# An antibody Fv against a DUF721 domain-containing protein from Croceimicrobium

Target sequence: MDRNNTFKLGDAIGAFLKGHQLEERFFEAILKADWRDLMGDKVADKTNDISLEKGCLILYMSSAPLRQQLRLKQSRMIDYLNQKIGRGREPIRKVLIR

Starting Fv, with the heavy and light chains each numbered sequentially from their first residue: VH: QVQLVQSGAEVKKPGASVKVSCKASGYTFTDYSISWVRQAPGQGLEWMGVIDGGGDTDYAQKLQGRVTMTTDTSTSTAYMELRSLRSDDTAVYYCARESVTGFSVWGQGTTVTVSS VL: DIQMTQSPSSLSASVGDRVTITCRASEDVGWGLSWYQQKPGKAPKLLIYAIDSLQTGVPSRFSGSGSGTDFTLTISSLQPEDFATYYCQQFLIGSTFGQGTKLEIK

A model of the two together, with the target as the first chain:
Amino acid sequence: MDRNNTFKLGDAIGAFLKGHQLEERFFEAILKADWRDLMGDKVADKTNDISLEKGCLILYMSSAPLRQQLRLKQSRMIDYLNQKIGRGREPIRKVLIR
Amino acid sequence: QVQLVQSGAEVKKPGASVKVSCKASGYTFTDYSISWVRQAPGQGLEWMGVIDGGGDTDYAQKLQGRVTMTTDTSTSTAYMELRSLRSDDTAVYYCARESVTGFSVWGQGTTVTVSS
Amino acid sequence: DIQMTQSPSSLSASVGDRVTITCRASEDVGWGLSWYQQKPGKAPKLLIYAIDSLQTGVPSRFSGSGSGTDFTLTISSLQPEDFATYYCQQFLIGSTFGQGTKLEIK
């Protein structure tokens, strides 16, 4: 590993994850680990589970009003999350809120 | 070149209704929500509600029961109707497209004057 | 309803000053916080979205920060064209604007 070339390391990590079909699980893990920091306490407290499957972010939420609100803001949420965690990629293409 | 073009100014009496139109161009109309925001003379911005591409709405609690937002997808036009008008409904009414960058595209505003 | 309270209601500053405007939400609004500039007779202009993301075409002297319920808009070196009224907006549950902060140039 070239300690002084983080761009080179980032490329190698990306290729490795794709080569082992782990790229989506990697972004899912980041979303789970950082969810409260990304979305705030109110959303995080009402989120029971998160999954990322074939570009679809599935949110399992315990608040009907909050589900309705987030559905109205899906485009903004997708762009925000891809900007924050996507590392130059767009792992999230749509959101389902259950 | 995304644009929102609103209908012209209106003068109304108390108790009447007003319906403001907002014609969209330059994008796929049903992909984005339209919010309505008003501003009374010398006052701040007040969010009125939103309608999404599927026709689902959420209204500000203060206006619940007096406001109806609709769309006509064949003409790419959003509508806001405010009923039972009062003098304190005098304001400039804006439509704005909700997008990944917030309310980055606004209509030009429609002045509604309610006077007896 | 989430209330948004801006501080101060108005302020006067000189060209070159660092200006800070704050916004407090009655509840955690998460990432759903934006800032707008409005000049008389014009529609508002989006400056900052998602707390700290600069809208395209907005000068880099504008910045946003904060989390949860407390948020700040900063202008690092005030210019003559920056006198306007500034609004914060929560956009997590419905939407609510702050009451506005009028920035006047001395």

All the structures and binding effects described here are predicted by computation, and none has been measured in a laboratory.

## The light chain's loops and framework

Does light D28H leave predicted binding intact? No, it impairs it. The change replaces a negative charge in CDR-L1 with a largely neutral ring. Neither this variant nor the starting design settles into a reliable position on the target, so no contact can explain the difference. The starting design remains the reference, meaning the best design so far, on which each variant is built and against which it is judged.

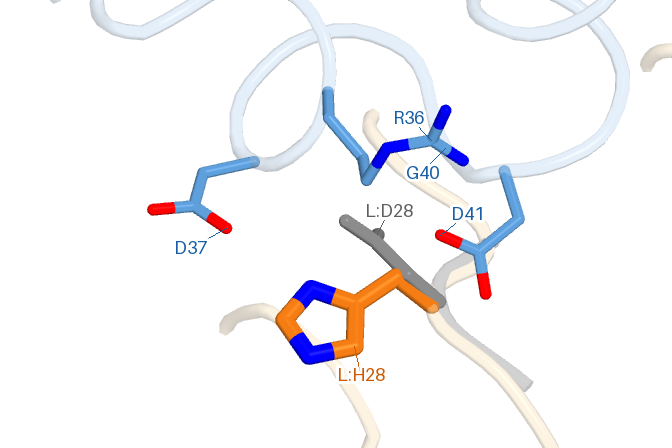
Light D28H near target R36, D37, G40 and D41, with the earlier binder laid onto the new pose, the old side chain in gray, the new one in orange and target residues in blue. In every panel, a dashed line is a polar contact in that particular model; a bond that most other predictions lack is treated as absent in the text.

Is light Y49E a neutral change as far as binding goes? No, it is predicted to be detrimental. This framework position just before CDR-L2 trades a broad aromatic ring for a flexible acid. The docking is uncertain with either residue, which leaves the cause open, and Y49 stays.

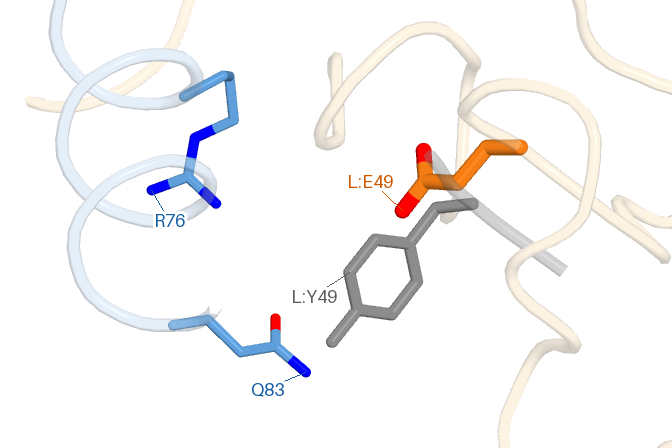
Light Y49E, shown with target R76 and Q83.

Should light W31V be considered a gain-of-binding variant? No, it loses binding in the model. Valine keeps this CDR-L1 position hydrophobic but offers much less surface than tryptophan. That could matter, although without a trustworthy complex there is no specific lost contact to point to.

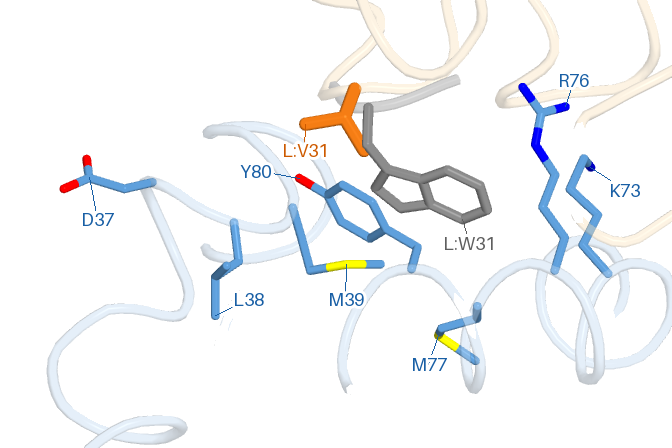
Light W31V among target residues including M39, R76, M77 and Y80.

Is light L92F a gain-of-affinity substitution? No, it reduces the predicted affinity. Phenylalanine puts a larger, more rigid hydrophobic group into CDR-L3. The Fv still has no well-defined placement, and the leucine is kept.

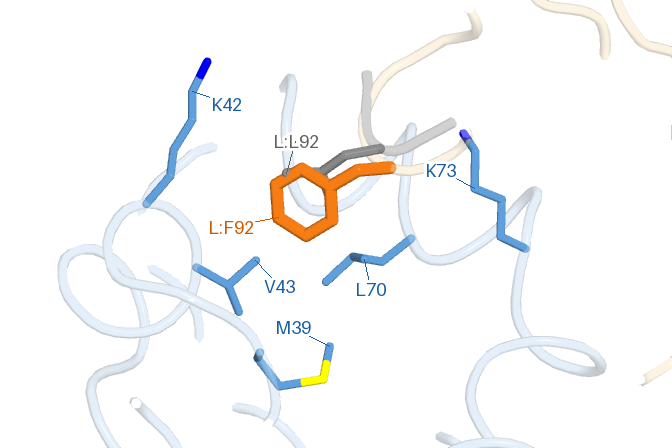
Light L92F beside target M39, K42, V43, L70 and K73.

## Heavy CDR-H1 and CDR-H2

Would the heavy S33G variant be a stronger or a weaker candidate for binding the target? Weaker, the prediction suggests. Glycine removes a small hydroxyl-bearing side chain from CDR-H1 and gives the backbone more freedom. A looser loop is one possible cause, but both models are too uncertain to confirm it.

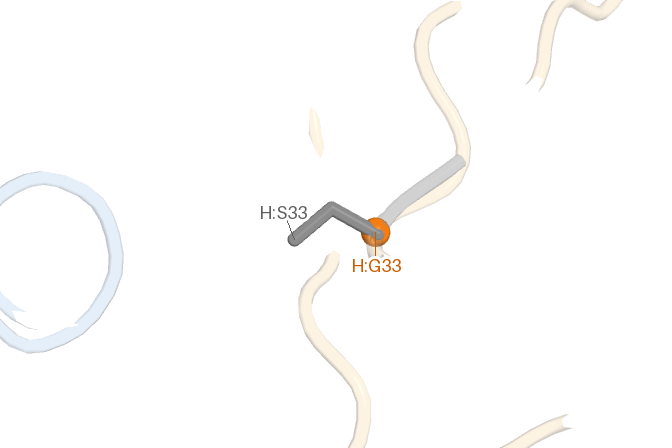
Heavy S33G, with the earlier binder laid onto the new pose and no target residue near enough to draw.

Does heavy D58E leave binding intact? No, it is expected to weaken it. The negative charge in CDR-H2 is preserved and simply reaches one carbon farther. Even this conservative change is unfavorable, for reasons the unsettled docking does not reveal.

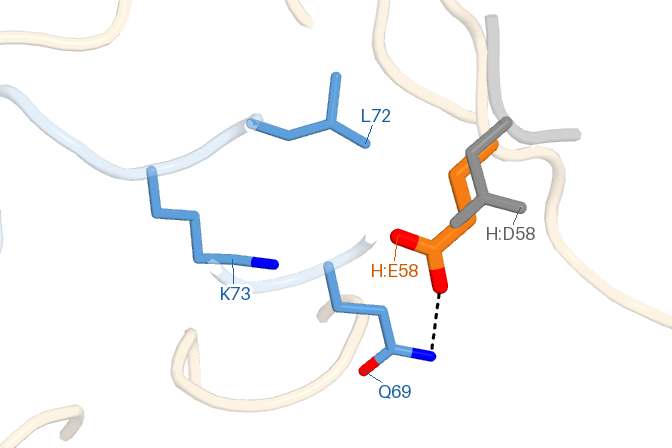
Heavy D58E, shown with target Q69, L72 and K73.

## The light chain's three loops

Is light F91N neutral for binding? No, the model finds it detrimental. An aromatic residue in CDR-L3 becomes a small polar amide, with less hydrophobic surface to offer either the target or the neighboring loops. Again no dependable complex emerges, and the starting design is still the reference.

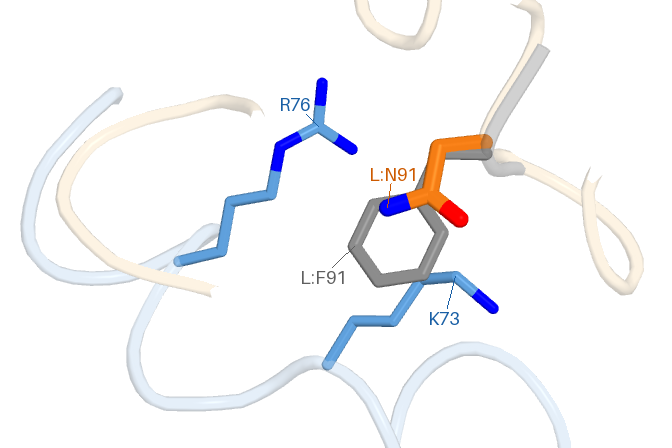
Light F91N next to target K73 and R76.

Should light G32A be considered a gain-of-binding variant? Yes, it gains a great deal of predicted binding. The Fv now takes up a well-defined position on the target, yet light A32 itself makes no consistent contact there, so the benefit is probably indirect. Alanine allows fewer backbone shapes than glycine, and it may steady CDR-L1 and the adjacent light W31, which in this complex lies against target M39, R76, M77 and Y80. This variant becomes the reference.

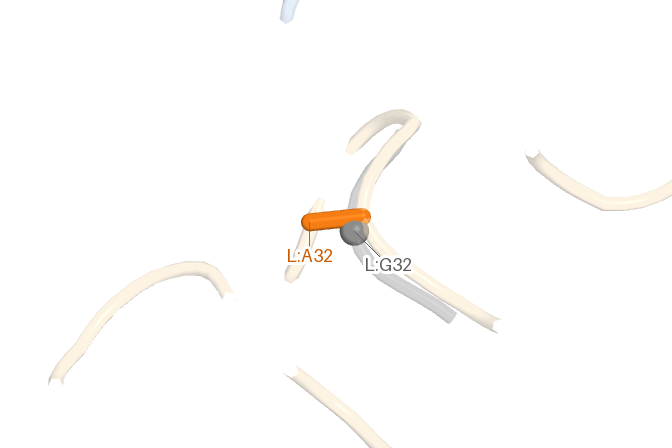
Light G32A, with no target residue close enough to be drawn.

Is light A50I a gain-of-affinity substitution? No, predicted affinity falls sharply. In the reference, the methyl group of light A50 in CDR-L2 rests against target Y80. With isoleucine, the model can no longer place the Fv reliably. The likely reading is that the space next to Y80 fits a methyl group and has no room for a larger, branched side chain, however hydrophobic.

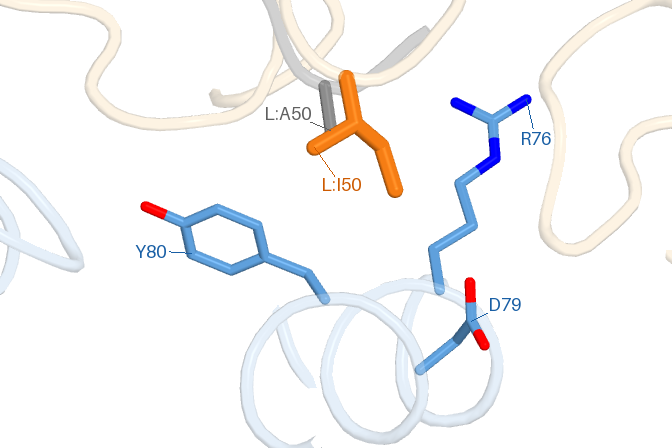
Light A50I facing target R76, D79 and Y80.

Would light W31S make a stronger or a weaker candidate? A far weaker one, according to the prediction. The tryptophan spans target M39, R76, M77 and Y80, where two methionines, an aromatic ring and the long arm of an arginine make a good surface for a flat ring system. Serine is too small and polar to cover such a patch, which may be why the defined binding position disappears. The result agrees with the earlier loss for valine.

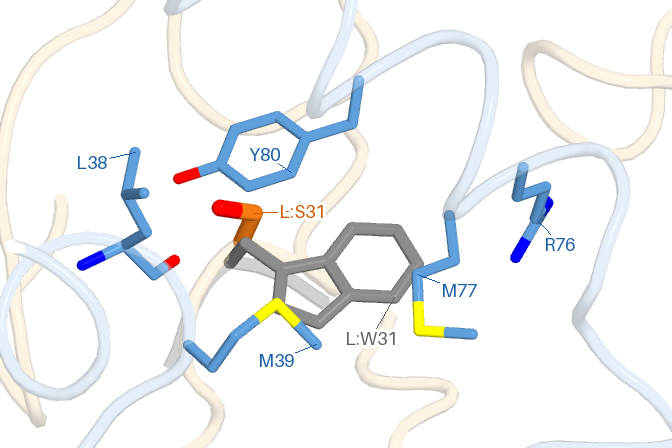
Light W31S laid onto the earlier design's pose, with target L38, M39, R76, M77 and Y80.

Does light I93L leave binding intact? No, it impairs binding in the model. Isoleucine at this CDR-L3 position leans on target K42, whereas leucine touches target Q69 instead. The two side chains are the same size but branch at different points, so shape appears to matter here, and the new contact may not make up for the old one. I93 is retained.

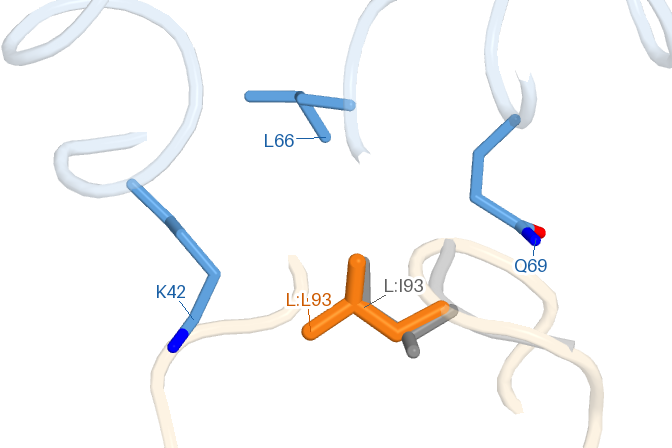
Light I93L, shown with target K42, L66 and Q69.

Is light S53L a neutral change as far as binding goes? No, it is predicted to be strongly beneficial. The serine in CDR-L2 forms a hydrogen bond with target Q83, and the leucine gives up that bond to lie against the same residue. Two hydrogen bonds also appear elsewhere, one from light Y49 to target D79 and one from the backbone of light L92 to target K73.

An exposed hydrogen bond is often worth little because water can supply the same partner, while leucine can bury the nonpolar part of a glutamine side chain. The more distant bonds suggest that the whole light chain also seats better. S53L joins G32A in the reference.

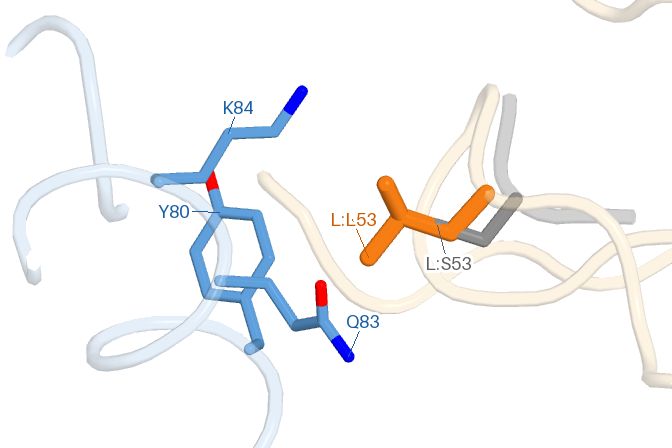
Light S53L beside target Y80, Q83 and K84.

Should light I93V be considered a gain-of-binding variant? No, predicted binding is about the same. In the current reference, light I93 reaches both target K42 and Q69, and the shorter valine only grazes them. Light D28 also comes close to target D41, an acid next to an acid, without an evident net cost. Valine shares isoleucine's branch next to the backbone and leucine does not, so that shape may count for more than the extent of contact. With nothing gained, the reference keeps I93.

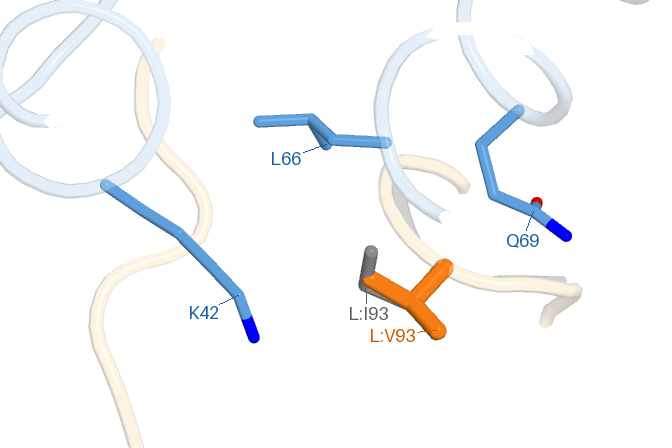
Light I93V near target K42, L66 and Q69.

Is light G94K a gain-of-affinity substitution? No, it lowers the computed affinity. This CDR-L3 position hydrogen-bonds to target Q69 through its backbone with either residue, so the contacts do not explain the loss. Lysine adds no new interaction, and it may strain a turn that suits glycine or bring unwelcome positive charge toward a target surface that already carries lysines.

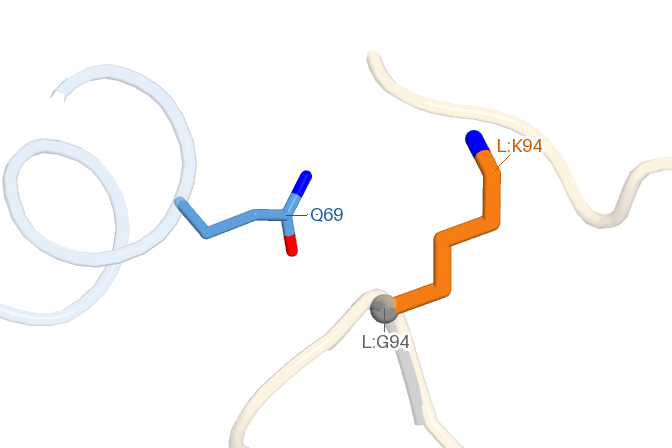
Light G94K, shown with target Q69.

Would the light G30L variant be a stronger or a weaker candidate? Much weaker, by the model's estimate. Light G30 in CDR-L1 just brushes target M39 and G40, and with leucine in its place the Fv loses its reliable docking. Light contact evidently need not mean spare room. The loop may pass too close to the target to admit a bulky side chain, or it may depend on a backbone shape that glycine adopts easily.

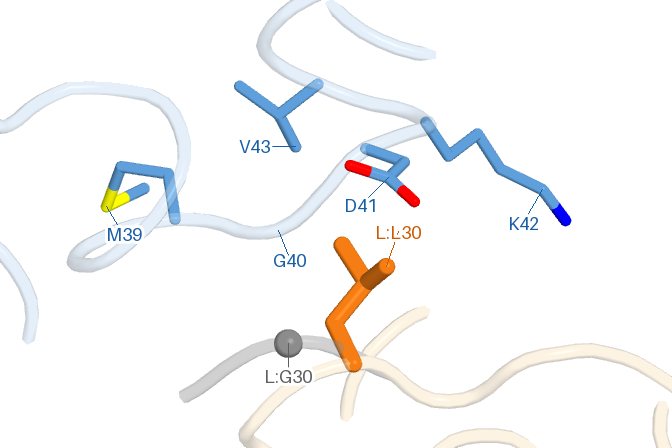
Light G30L next to target M39, G40, D41, K42 and V43.

## Heavy CDR-H3

Does heavy V100K leave predicted binding intact? Yes, and it improves it. Valine in CDR-H3 sits against target S75 and D79 but has nothing to offer the aspartate's charge. Lysine keeps both contacts and adds a salt bridge to D79, which is the most plausible source of the gain: its carbon chain can do the valine's job while its tip pairs with the acid. Elsewhere, light E27 comes into contact with target K42, and light F91 loses its packing against target K73. V100K is carried into the reference.

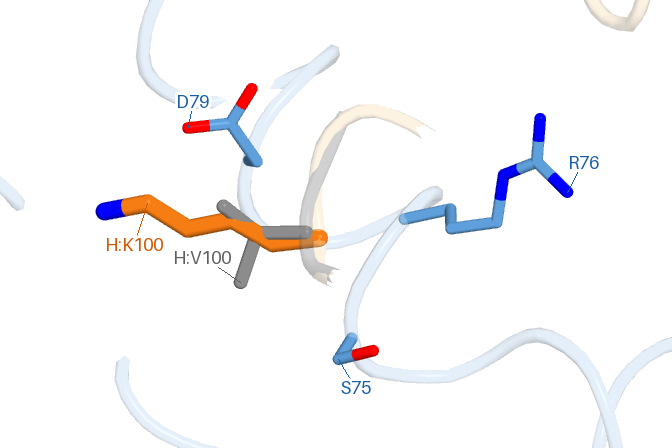
Heavy V100K facing target S75, R76 and D79.

## Light CDR-L1

Is light W31L neutral for binding? No, it is predicted to be severely detrimental. In the reference, the tryptophan still covers target M39, R76, M77 and Y80, and with leucine no dependable complex forms. Leucine is a sizeable hydrophobic residue, so hydrophobicity alone seems insufficient. The patch probably needs the breadth and flatness of the tryptophan rings.

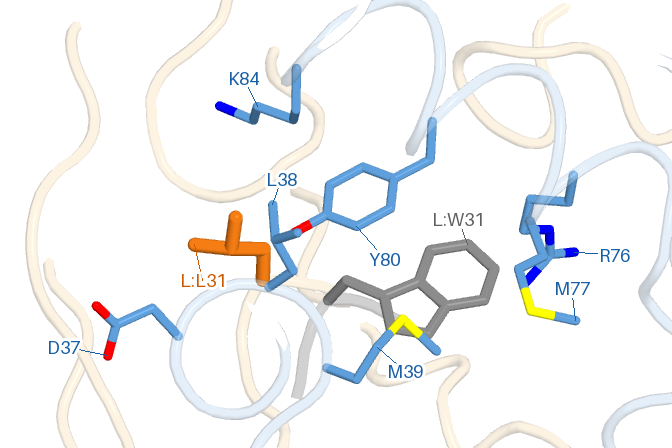
Light W31L among target residues including M39, R76, M77 and Y80.

Should light W31E be considered a gain-of-binding variant? No, it loses much of its predicted binding. Glutamate could in principle pair with target R76, but it gives up the ring that also covers M39, M77 and Y80, and it brings a charge to a largely nonpolar patch. The Fv again fails to dock reliably. Valine, serine, leucine and glutamate differ in chemistry but all lack the large aromatic surface, which is the simplest explanation for all their losses.

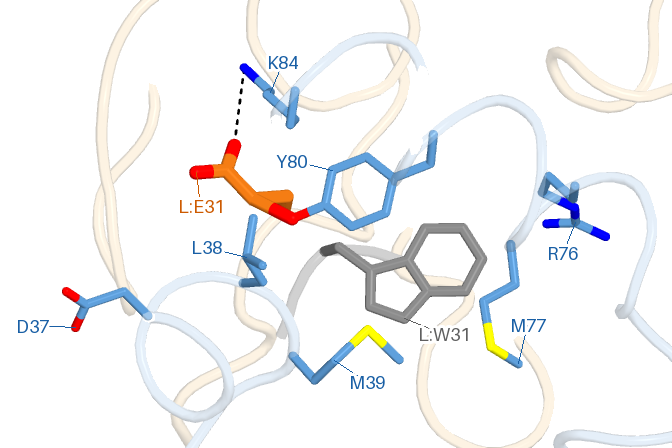
Light W31E among target residues including M39, R76, M77 and Y80.

## The whole interface

The best design overall is light G32A + light S53L + heavy V100K. It is predicted to bind far better than the starting design, and its modelled interface is well defined.

Its sequence is: VH: QVQLVQSGAEVKKPGASVKVSCKASGYTFTDYSISWVRQAPGQGLEWMGVIDGGGDTDYAQKLQGRVTMTTDTSTSTAYMELRSLRSDDTAVYYCARESKTGFSVWGQGTTVTVSS VL: DIQMTQSPSSLSASVGDRVTITCRASEDVGWALSWYQQKPGKAPKLLIYAIDLLQTGVPSRFSGSGSGTDFTLTISSLQPEDFATYYCQQFLIGSTFGQGTKLEIK

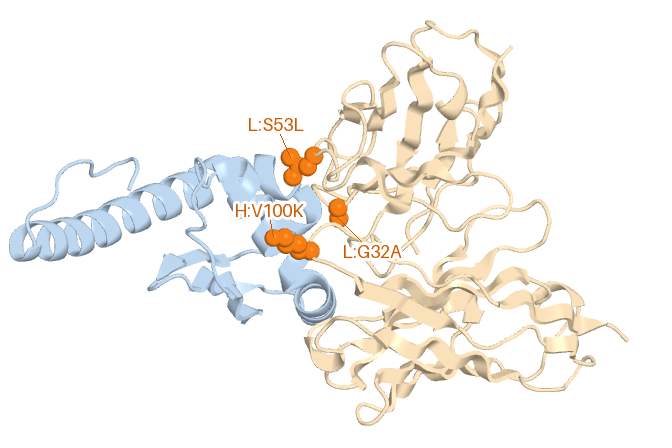
The whole final complex, with the target in pale blue, the binder in pale orange and the side chains that differ from the start as orange spheres.

What does this target want from a binder? The predictions favor a large, flat aromatic side chain on the helical patch formed by target M39, R76, M77 and Y80, a role filled by light W31. Around it they favor small residues: glycine at light 30, alanine at light 32, where it probably supports the loop, and alanine at light 50, against target Y80. Target Q83 is better served by a leucine at light 53 than by a serine, and target D79 by a lysine at heavy 100 than by a valine.

In the final model, CDR-L3 holds target Q69 and K73 through backbone hydrogen bonds, from light F91 and L92 to K73 and from light G94 to both. The predictions prefer glycine to lysine at light 94, and isoleucine or valine to leucine at light 93.

Acidic residues on the binder complete the modelled interface. Heavy E98 forms a salt bridge with target R76, light E27 with K42 and light D52 with K84. Light D28 hydrogen-bonds to the backbone of target D41 and K42, heavy D58 hydrogen-bonds to Q69, and heavy D52 and D58 both lie against L72. These roles are less well tested, since only light D28 and heavy D58 were varied, and only before the docking was reliable.

Above all, the predictions argue against replacing the light W31 ring with a smaller side chain, whether hydrophobic, polar or charged, and against adding bulk at light 30 or light 50.